A minibinder for a bacterial DUF559 protein, swap by swap

The surface this binder covered lay on a bacterial DUF559 domain-containing protein, along a strand and the helices and loops beside it. Aromatic and aliphatic side chains sat there among arginines and aspartates, so oily patches and charges were close neighbours. All the structures and binding effects here were computed, and none should be taken as an experimental result.

The target sequence was: MGDLRARQLRRNMTEAEKRLWSRLRSNRLGAHFRRQHRVGPYIVDFACLERKLFVEVDGGQHNEPDGLAHDARRTGFLRRDGYTVLRFWNNDVLARTDDVVETIWHHLNPANR

The starting binder, 69 residues long, was: SMSLKEKSVKILREQIIEEAKKEGKSEEEAEKVFKAVAKYLESQGEIYRYNPNEFKNGSFEELWKVFVQ

Backbone model:
């Protein structure tokens, strides 16, 4: 767990995050995932430290031109030390859950990274 | 029933073909750029959530220089 500030920065899971967590928890894909994992100044939705994989679920604000936060600094930081970052739309996690899970499963195999 | 990758790949390909046409480039040139960009995006984990606005200020010639040359 992080310090008290990390706990204070964590948010309630969205419905998409709940849906994805139900498929990742308890080693269900053969690897251990953590929720809301702190990496420096950032908190990622799901992290598999063993396989160096971060998974994030983004909301629909990316459908508007002015809703794009500058993510380059975040992405570069998360990908340091050999980590892979996978990002999915909220709608895809909810409407195409199996496809999202299969994509994550594929990337848990070191040969596919 | 397109996979997540196929959905993103389709959007990316159409965007690159459109940019190539604006600059009078052939379909063969467009395909080379598309394949290189798609391979890059997949290696970076962005292919499953492709944002077409990432290239809104780019040109086909710039993509060619970065990804093909």
């Amino acid at each position: 767990m992080g310090d008290l500030r990390a706990r204070q920065l964590r948010r309630n899971m969205t419905e998409a995050e709940k849906r994805l967590w139900s498929r990742l928890r308890s080693n269900r894909l053969g690897a251990h995932f953590r929720r809301q994992h702190r990496v420096g100044p950032y908190i990622v939705d799901f992290a598999c430290l063993e396989r160096k994989l971060f998974v994030e679920v983004d909301g629909g604000q990316h459908n508007e031109p002015d809703g794009l936060a500058h993510d380059a600094r975040r992405t570069g930081f998360l990908r340091r030390d050999g980590y892979t970052v996978l990002r999915f739309w909220n709608n895809d996690v909810l409407a195409r859950t199996d496809d999202v899970v299969e994509t994550i499963w594929h990337h848990l195999n070191p040969a596919n990274r | 029933s397109m996979s997540l990758k196929e959905k993103s790949v389709k959007i990316l390909r159409e965007q690159i073909i459109e940019e190539a046409k604006k600059e009078g480039k052939s379909e063969e040139e467009a395909e080379k750029v598309f394949k290189a960009v798609a391979k890059y995006l997949e290696s970076q984990g962005e292919i499953y959530r492709y944002n077409p606005n990432e290239f809104k200020n780019g040109s086909f010639e710039e993509l060619w220089k970065v990804f093909v040359q």

In that starting design, binder L4, in the first helix, rested against target F88, D92, R96, D99 and V100, while a binder loop carrying E46, Y48 and R49 met the target's strand. Each candidate was made from the best design so far, the baseline, and compared with it.

The first candidate combined two swaps, G45S and Y48A, and was predicted to bind more weakly than the baseline. Binder G45 had brushed target V85, L86 and R87, and Y48 had lain against target L86, F88, T103 and H107. The variant could not be placed reliably on the target. Losing the ring or crowding the loop with serine could each explain that, and this pair could not separate them.

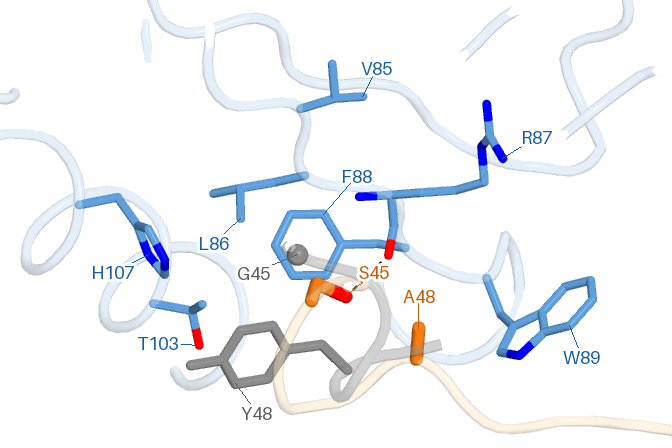
Y48A and G45S are shown near target V85 through W89, T103 and H107, with old side chains gray, new ones orange and target residues blue. In every panel, a dashed line is a polar contact in that particular model; only those that persist from model to model count as bonds in the text.

Next came K7G, which performed worse against the target than the baseline in the prediction. Binder K7 had only grazed target R96, and the variant had no dependable pose. So little contact explained little, though glycine may have loosened the first helix.

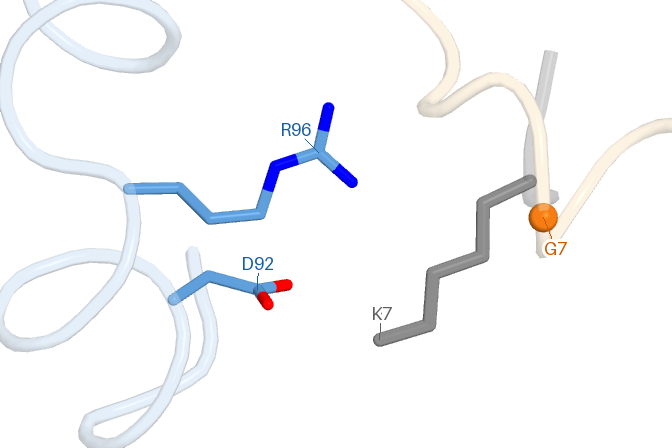
K7G is shown near target D92 and R96, with the variant laid onto the earlier pose.

According to the structural model, R49S decreased binding. Binder R49 had leaned on target D58, R87, F88 and W89, forming a salt bridge with D58 despite the nearby positive charge of R87. With serine, no convincing arrangement emerged. In this baseline, the loop apparently depended on what the arginine supplied.

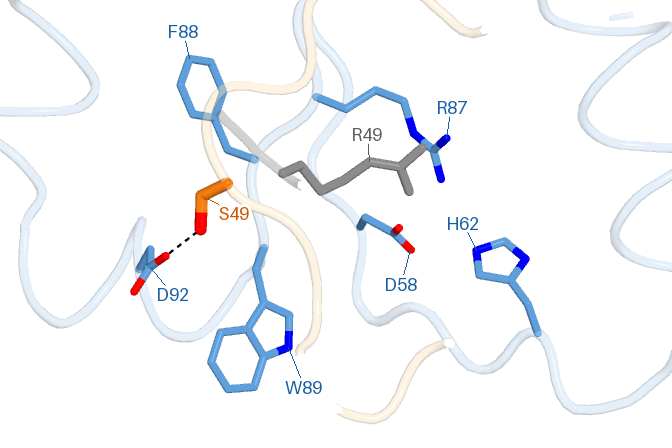
R49S is shown with target D58, R87, F88, W89 and D92.

Q44T, in the second helix, likely made for a looser binder, by the model's estimate. The glutamine had made only glancing contact with target R79 and V85, and the variant's placement was uncertain. Threonine branches close to the backbone and tends to suit helices less well, which may have mattered.

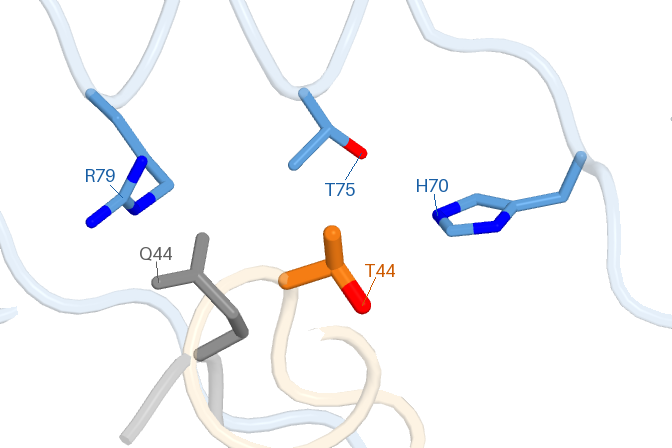
Q44T is shown with target H70, T75 and R79.

E46A was tried, and modelled binding dropped. Binder E46 had formed a salt bridge with target R87, which alanine could not do, and the variant found no settled position. The missing charge pair was a plausible cause. The starting design remained the baseline.

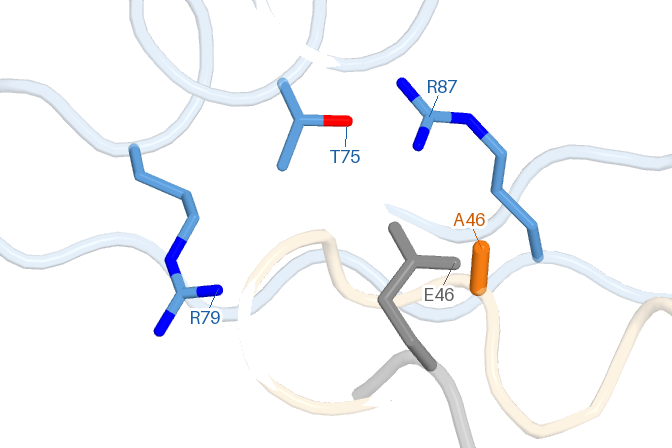
E46A is shown with target T75, R79 and R87.

Following S43E and G58F together, predicted affinity increased. Neither binder position had held a steady contact before. Now E43, in the second helix, made a backbone hydrogen bond to target R79, while F58, in a loop, still had no lasting partner. Neither swap was tested alone, so neither could take the credit, and both entered the baseline.

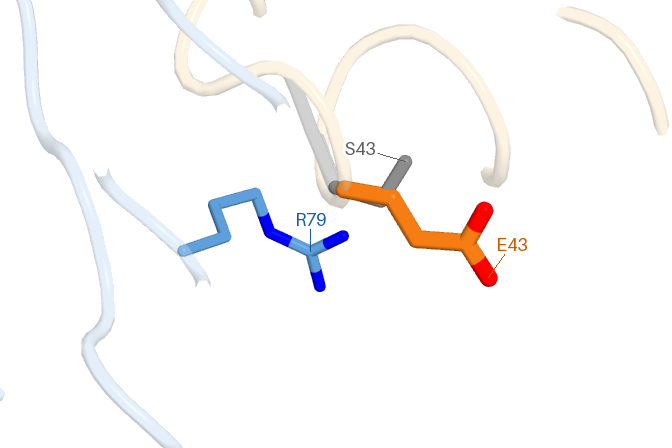
S43E is shown beside target R79, with the old binder laid onto the new pose.

The candidate carrying S3T and L4R was expected to bind far more weakly than this new baseline. Binder S3 had merely skimmed target R96, whereas L4 had nestled against F88, V100 and their neighbours on the target. No reliable complex was obtained. Putting a positive charge into that partly oily site beside R96 seemed the likelier problem, although the threonine could have contributed.

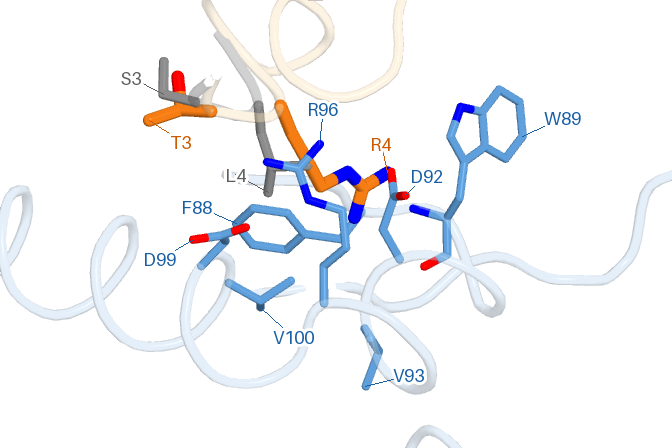
L4R and S3T are laid onto the earlier pose near target F88, D92, R96, D99 and V100.

Against the target, E46H performed far worse than the baseline in the model. Binder E46 had been paired with target R87, and the histidine variant could not be positioned with confidence. Histidine is mostly neutral, so, like alanine, it probably failed to replace the glutamate's attraction to that arginine.

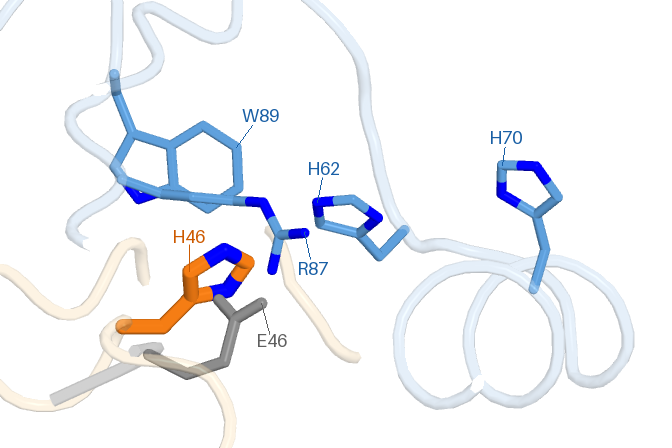
E46H is shown with target H62, H70, R87 and W89.

The structural model indicated that Y50S greatly decreased binding. Binder Y50 had touched target W89 only lightly, and the serine variant had no trustworthy pose. That contact did not account for so large a loss. Perhaps the ring helped hold the binder's own loop in shape.

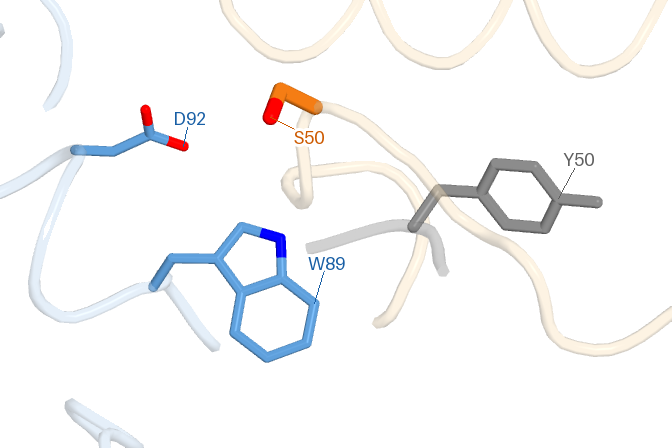
Y50S is shown near target W89 and D92, with the variant overlaid on the earlier pose.

R49L likely made the binder far looser, as computed. Leucine offered oily bulk in place of an arginine that had lain along target R87, F88 and W89, but it had no way to pair with target D58. The variant's placement was unresolved, suggesting that a purely nonpolar side chain suited this spot poorly.

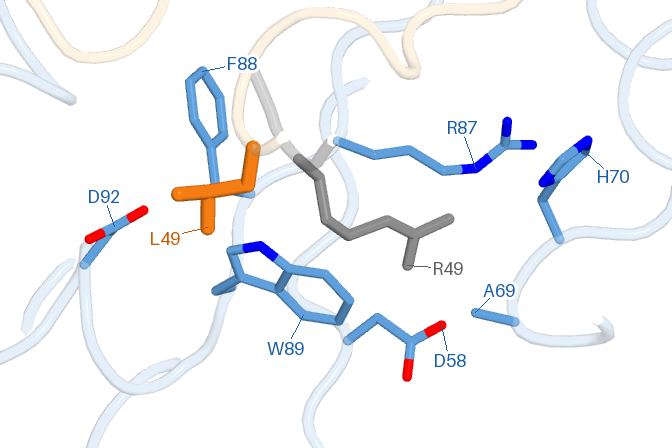
R49L is laid onto the earlier pose among target D58, R87, F88, W89 and D92.

Then N51Y was tried, and predicted binding fell steeply. In the binder's loop, N51 had sat against target W89, and with tyrosine no clear binding arrangement appeared. The larger ring may simply have lacked room beside the tryptophan.

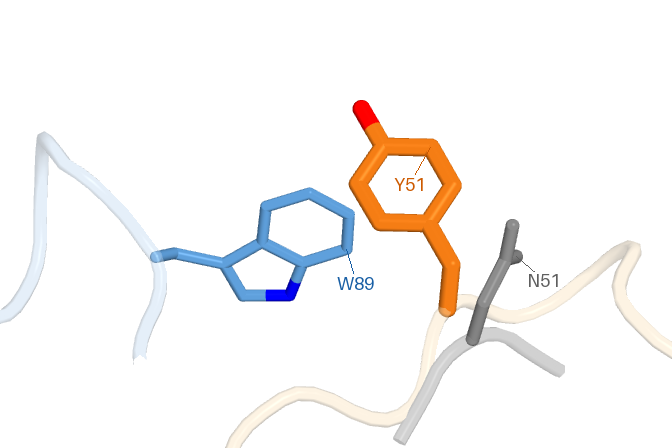
N51Y is shown beside target W89.

After E54K, computed affinity rose far above the baseline's. Binder E54, in a loop, had no steady partner, and the lysine only just reached target L68, too little to explain the gain. Reversing the charge may have made the binder more compatible with acidic residues on that side of the target. The swap was carried forward.

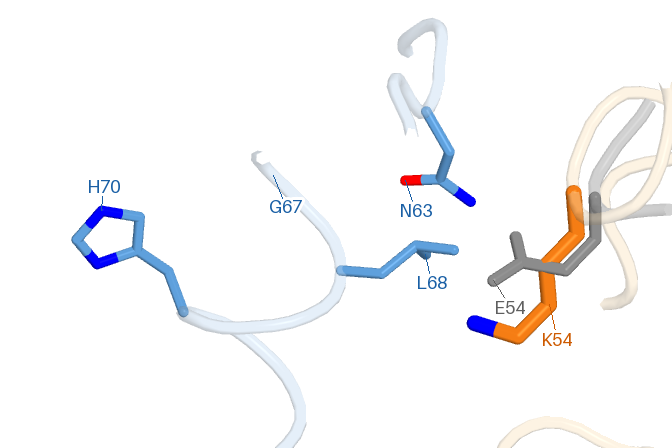
E54K is shown with target N63, G67, L68 and H70.

The K7R variant was predicted to bind more strongly than the baseline. Binder K7 had sat near the like charge of target R96. Arginine kept that awkward neighbour but added a salt bridge to target D92, presumably helped by its longer reach and broad charged tip. R7 joined the baseline.

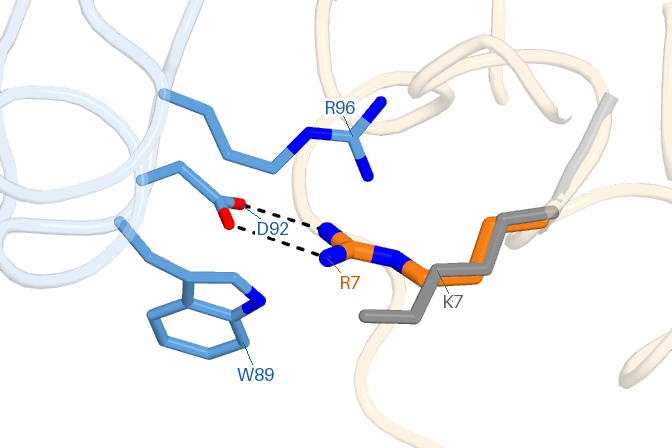
K7R is shown with target W89, D92 and R96.

R49S was then tried on this baseline, and in the model it performed better against the target. Binder R49 had still lain along target R87, F88 and W89, close to the charge of R87, but no longer bridged to target D58. Serine fitted against target F88 and D92, hydrogen bonding to D92 and to the backbone of W89.

The surroundings shifted too. Binder R7 settled against target R96, and binder Y48 gained a hydrogen bond to target H107 while leaving F88. Binder E46 traded its salt bridge with target R87 for packing, and binder M2 lost its backbone hydrogen bond to target R96. The swap that had hurt the starting design probably helped here because the arginine had already lost its partner, and other contacts could now hold the loop in place. S49 was kept.

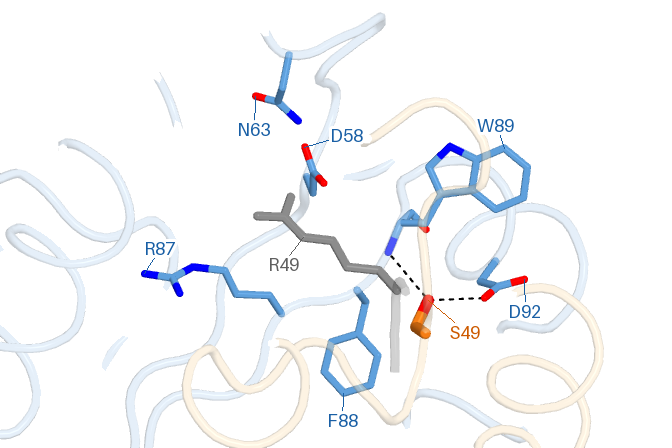
R49S is shown with target D58, N63, R87, F88, W89 and D92.

According to the model, E42D left binding essentially unaffected. Neither acid at this position in the binder's second helix had a steady contact with the target, so shortening it presumably mattered little. The baseline kept E42.

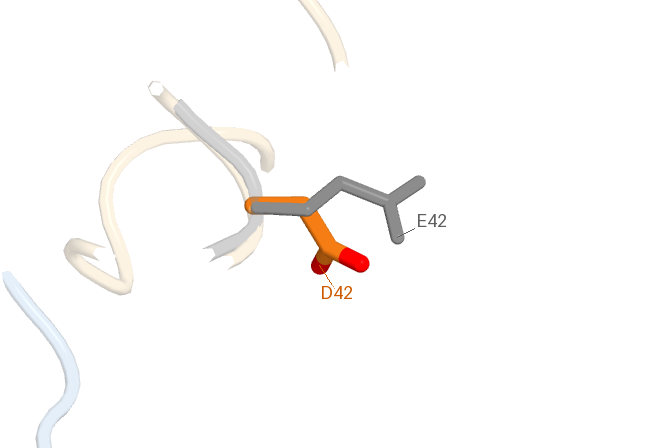
E42D is shown with no target residue close enough to be drawn.

L4F likely made the binder neither tighter nor looser, going by the prediction. Phenylalanine lay against target F88, D92, R96, D99 and V100, just as leucine had. The site seemed to accept either oily side chain without rewarding extra size, and L4 stayed.

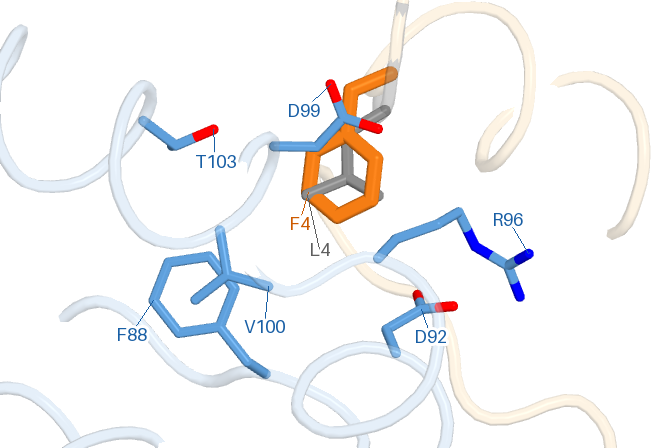
L4F is shown with target F88, D92, R96, D99, V100 and T103.

F58D was tried, and modelled binding held about steady. By now binder F58 rested on target E64, P65 and L68, and aspartate gave up those contacts. Elsewhere, binder N51 came against target G60, and binder E46 approached the like charge of target D71. The ring's packing was apparently dispensable or offset, but with no gain, F58 remained.

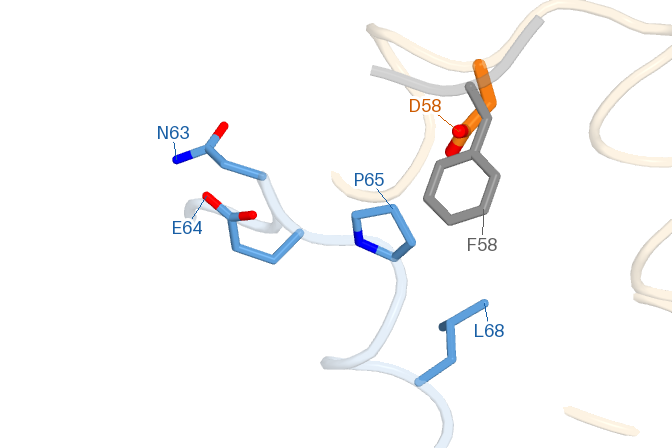
F58D is shown with target N63, E64, P65 and L68.

Following N51D, predicted affinity was roughly maintained. Like binder N51, the aspartate hydrogen bonded to the backbone of target G60 and sat against target W89. The hydrogen bond to W89 disappeared, as did a salt bridge that binder K54 had by then formed with target D71. Set beside the tyrosine result, this suggested that compact shape mattered more here than charge. The baseline kept N51.

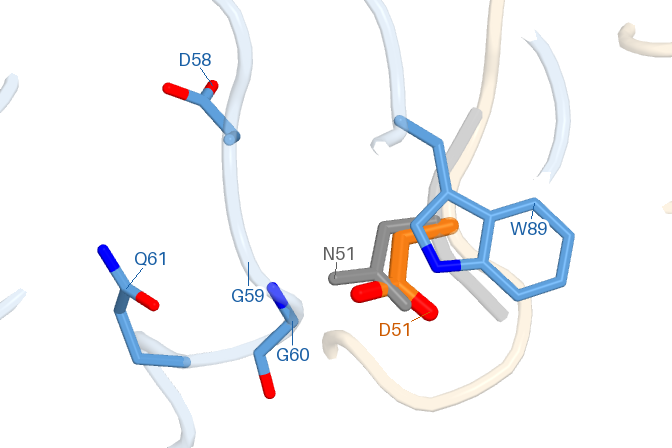
N51D is shown with target D58, G59, G60, Q61 and W89.

The best design overall therefore carried K7R, S43E, R49S, E54K and G58F. It was predicted to bind far better than the start, with a confidently modelled interface.

Its sequence was: SMSLKERSVKILREQIIEEAKKEGKSEEEAEKVFKAVAKYLEEQGEIYSYNPNKFKNFSFEELWKVFVQ

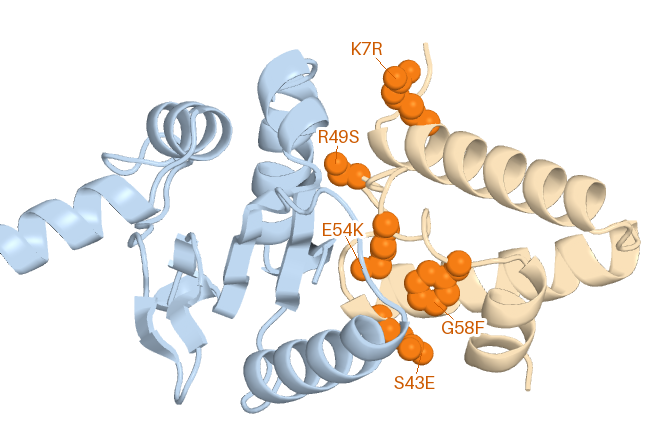
The whole final complex is shown with the target pale blue, the binder pale orange and the side chains that differ from the start as orange spheres.

So what did this target want? The predictions favored an oily side chain, leucine or phenylalanine, at binder position 4 against target F88 and V100, with arginine at position 7 near target D92 and R96. Along the target's strand, they favored a binder loop with G45 bonded backbone to backbone with target R87, glutamate at 46 beside that same arginine, and tyrosine at 48 against target L86, T103 and H107, although 45 and 48 were only changed together. They also favored keeping binder Q44 and Y50, and a compact polar residue at 51 beside target W89.

At binder position 54 they strongly preferred lysine to glutamate. Position 49 depended on its setting, with arginine favored while it paired with target D58, and hydrogen-bonding serine once the other swaps were present. Binder Y40, F55, F58 and F67 gathered around target L68, though F58 could be replaced at little predicted cost, and E43 was only introduced alongside it.

The predictions argued against binder glycine at 7, threonine at 44, alanine or histidine at 46, leucine at 49, serine at 50, tyrosine at 51 and probably arginine at 4. Above all, they favored judging each side chain in its current surroundings, since the same swap could lower predicted binding in one baseline and raise it in another.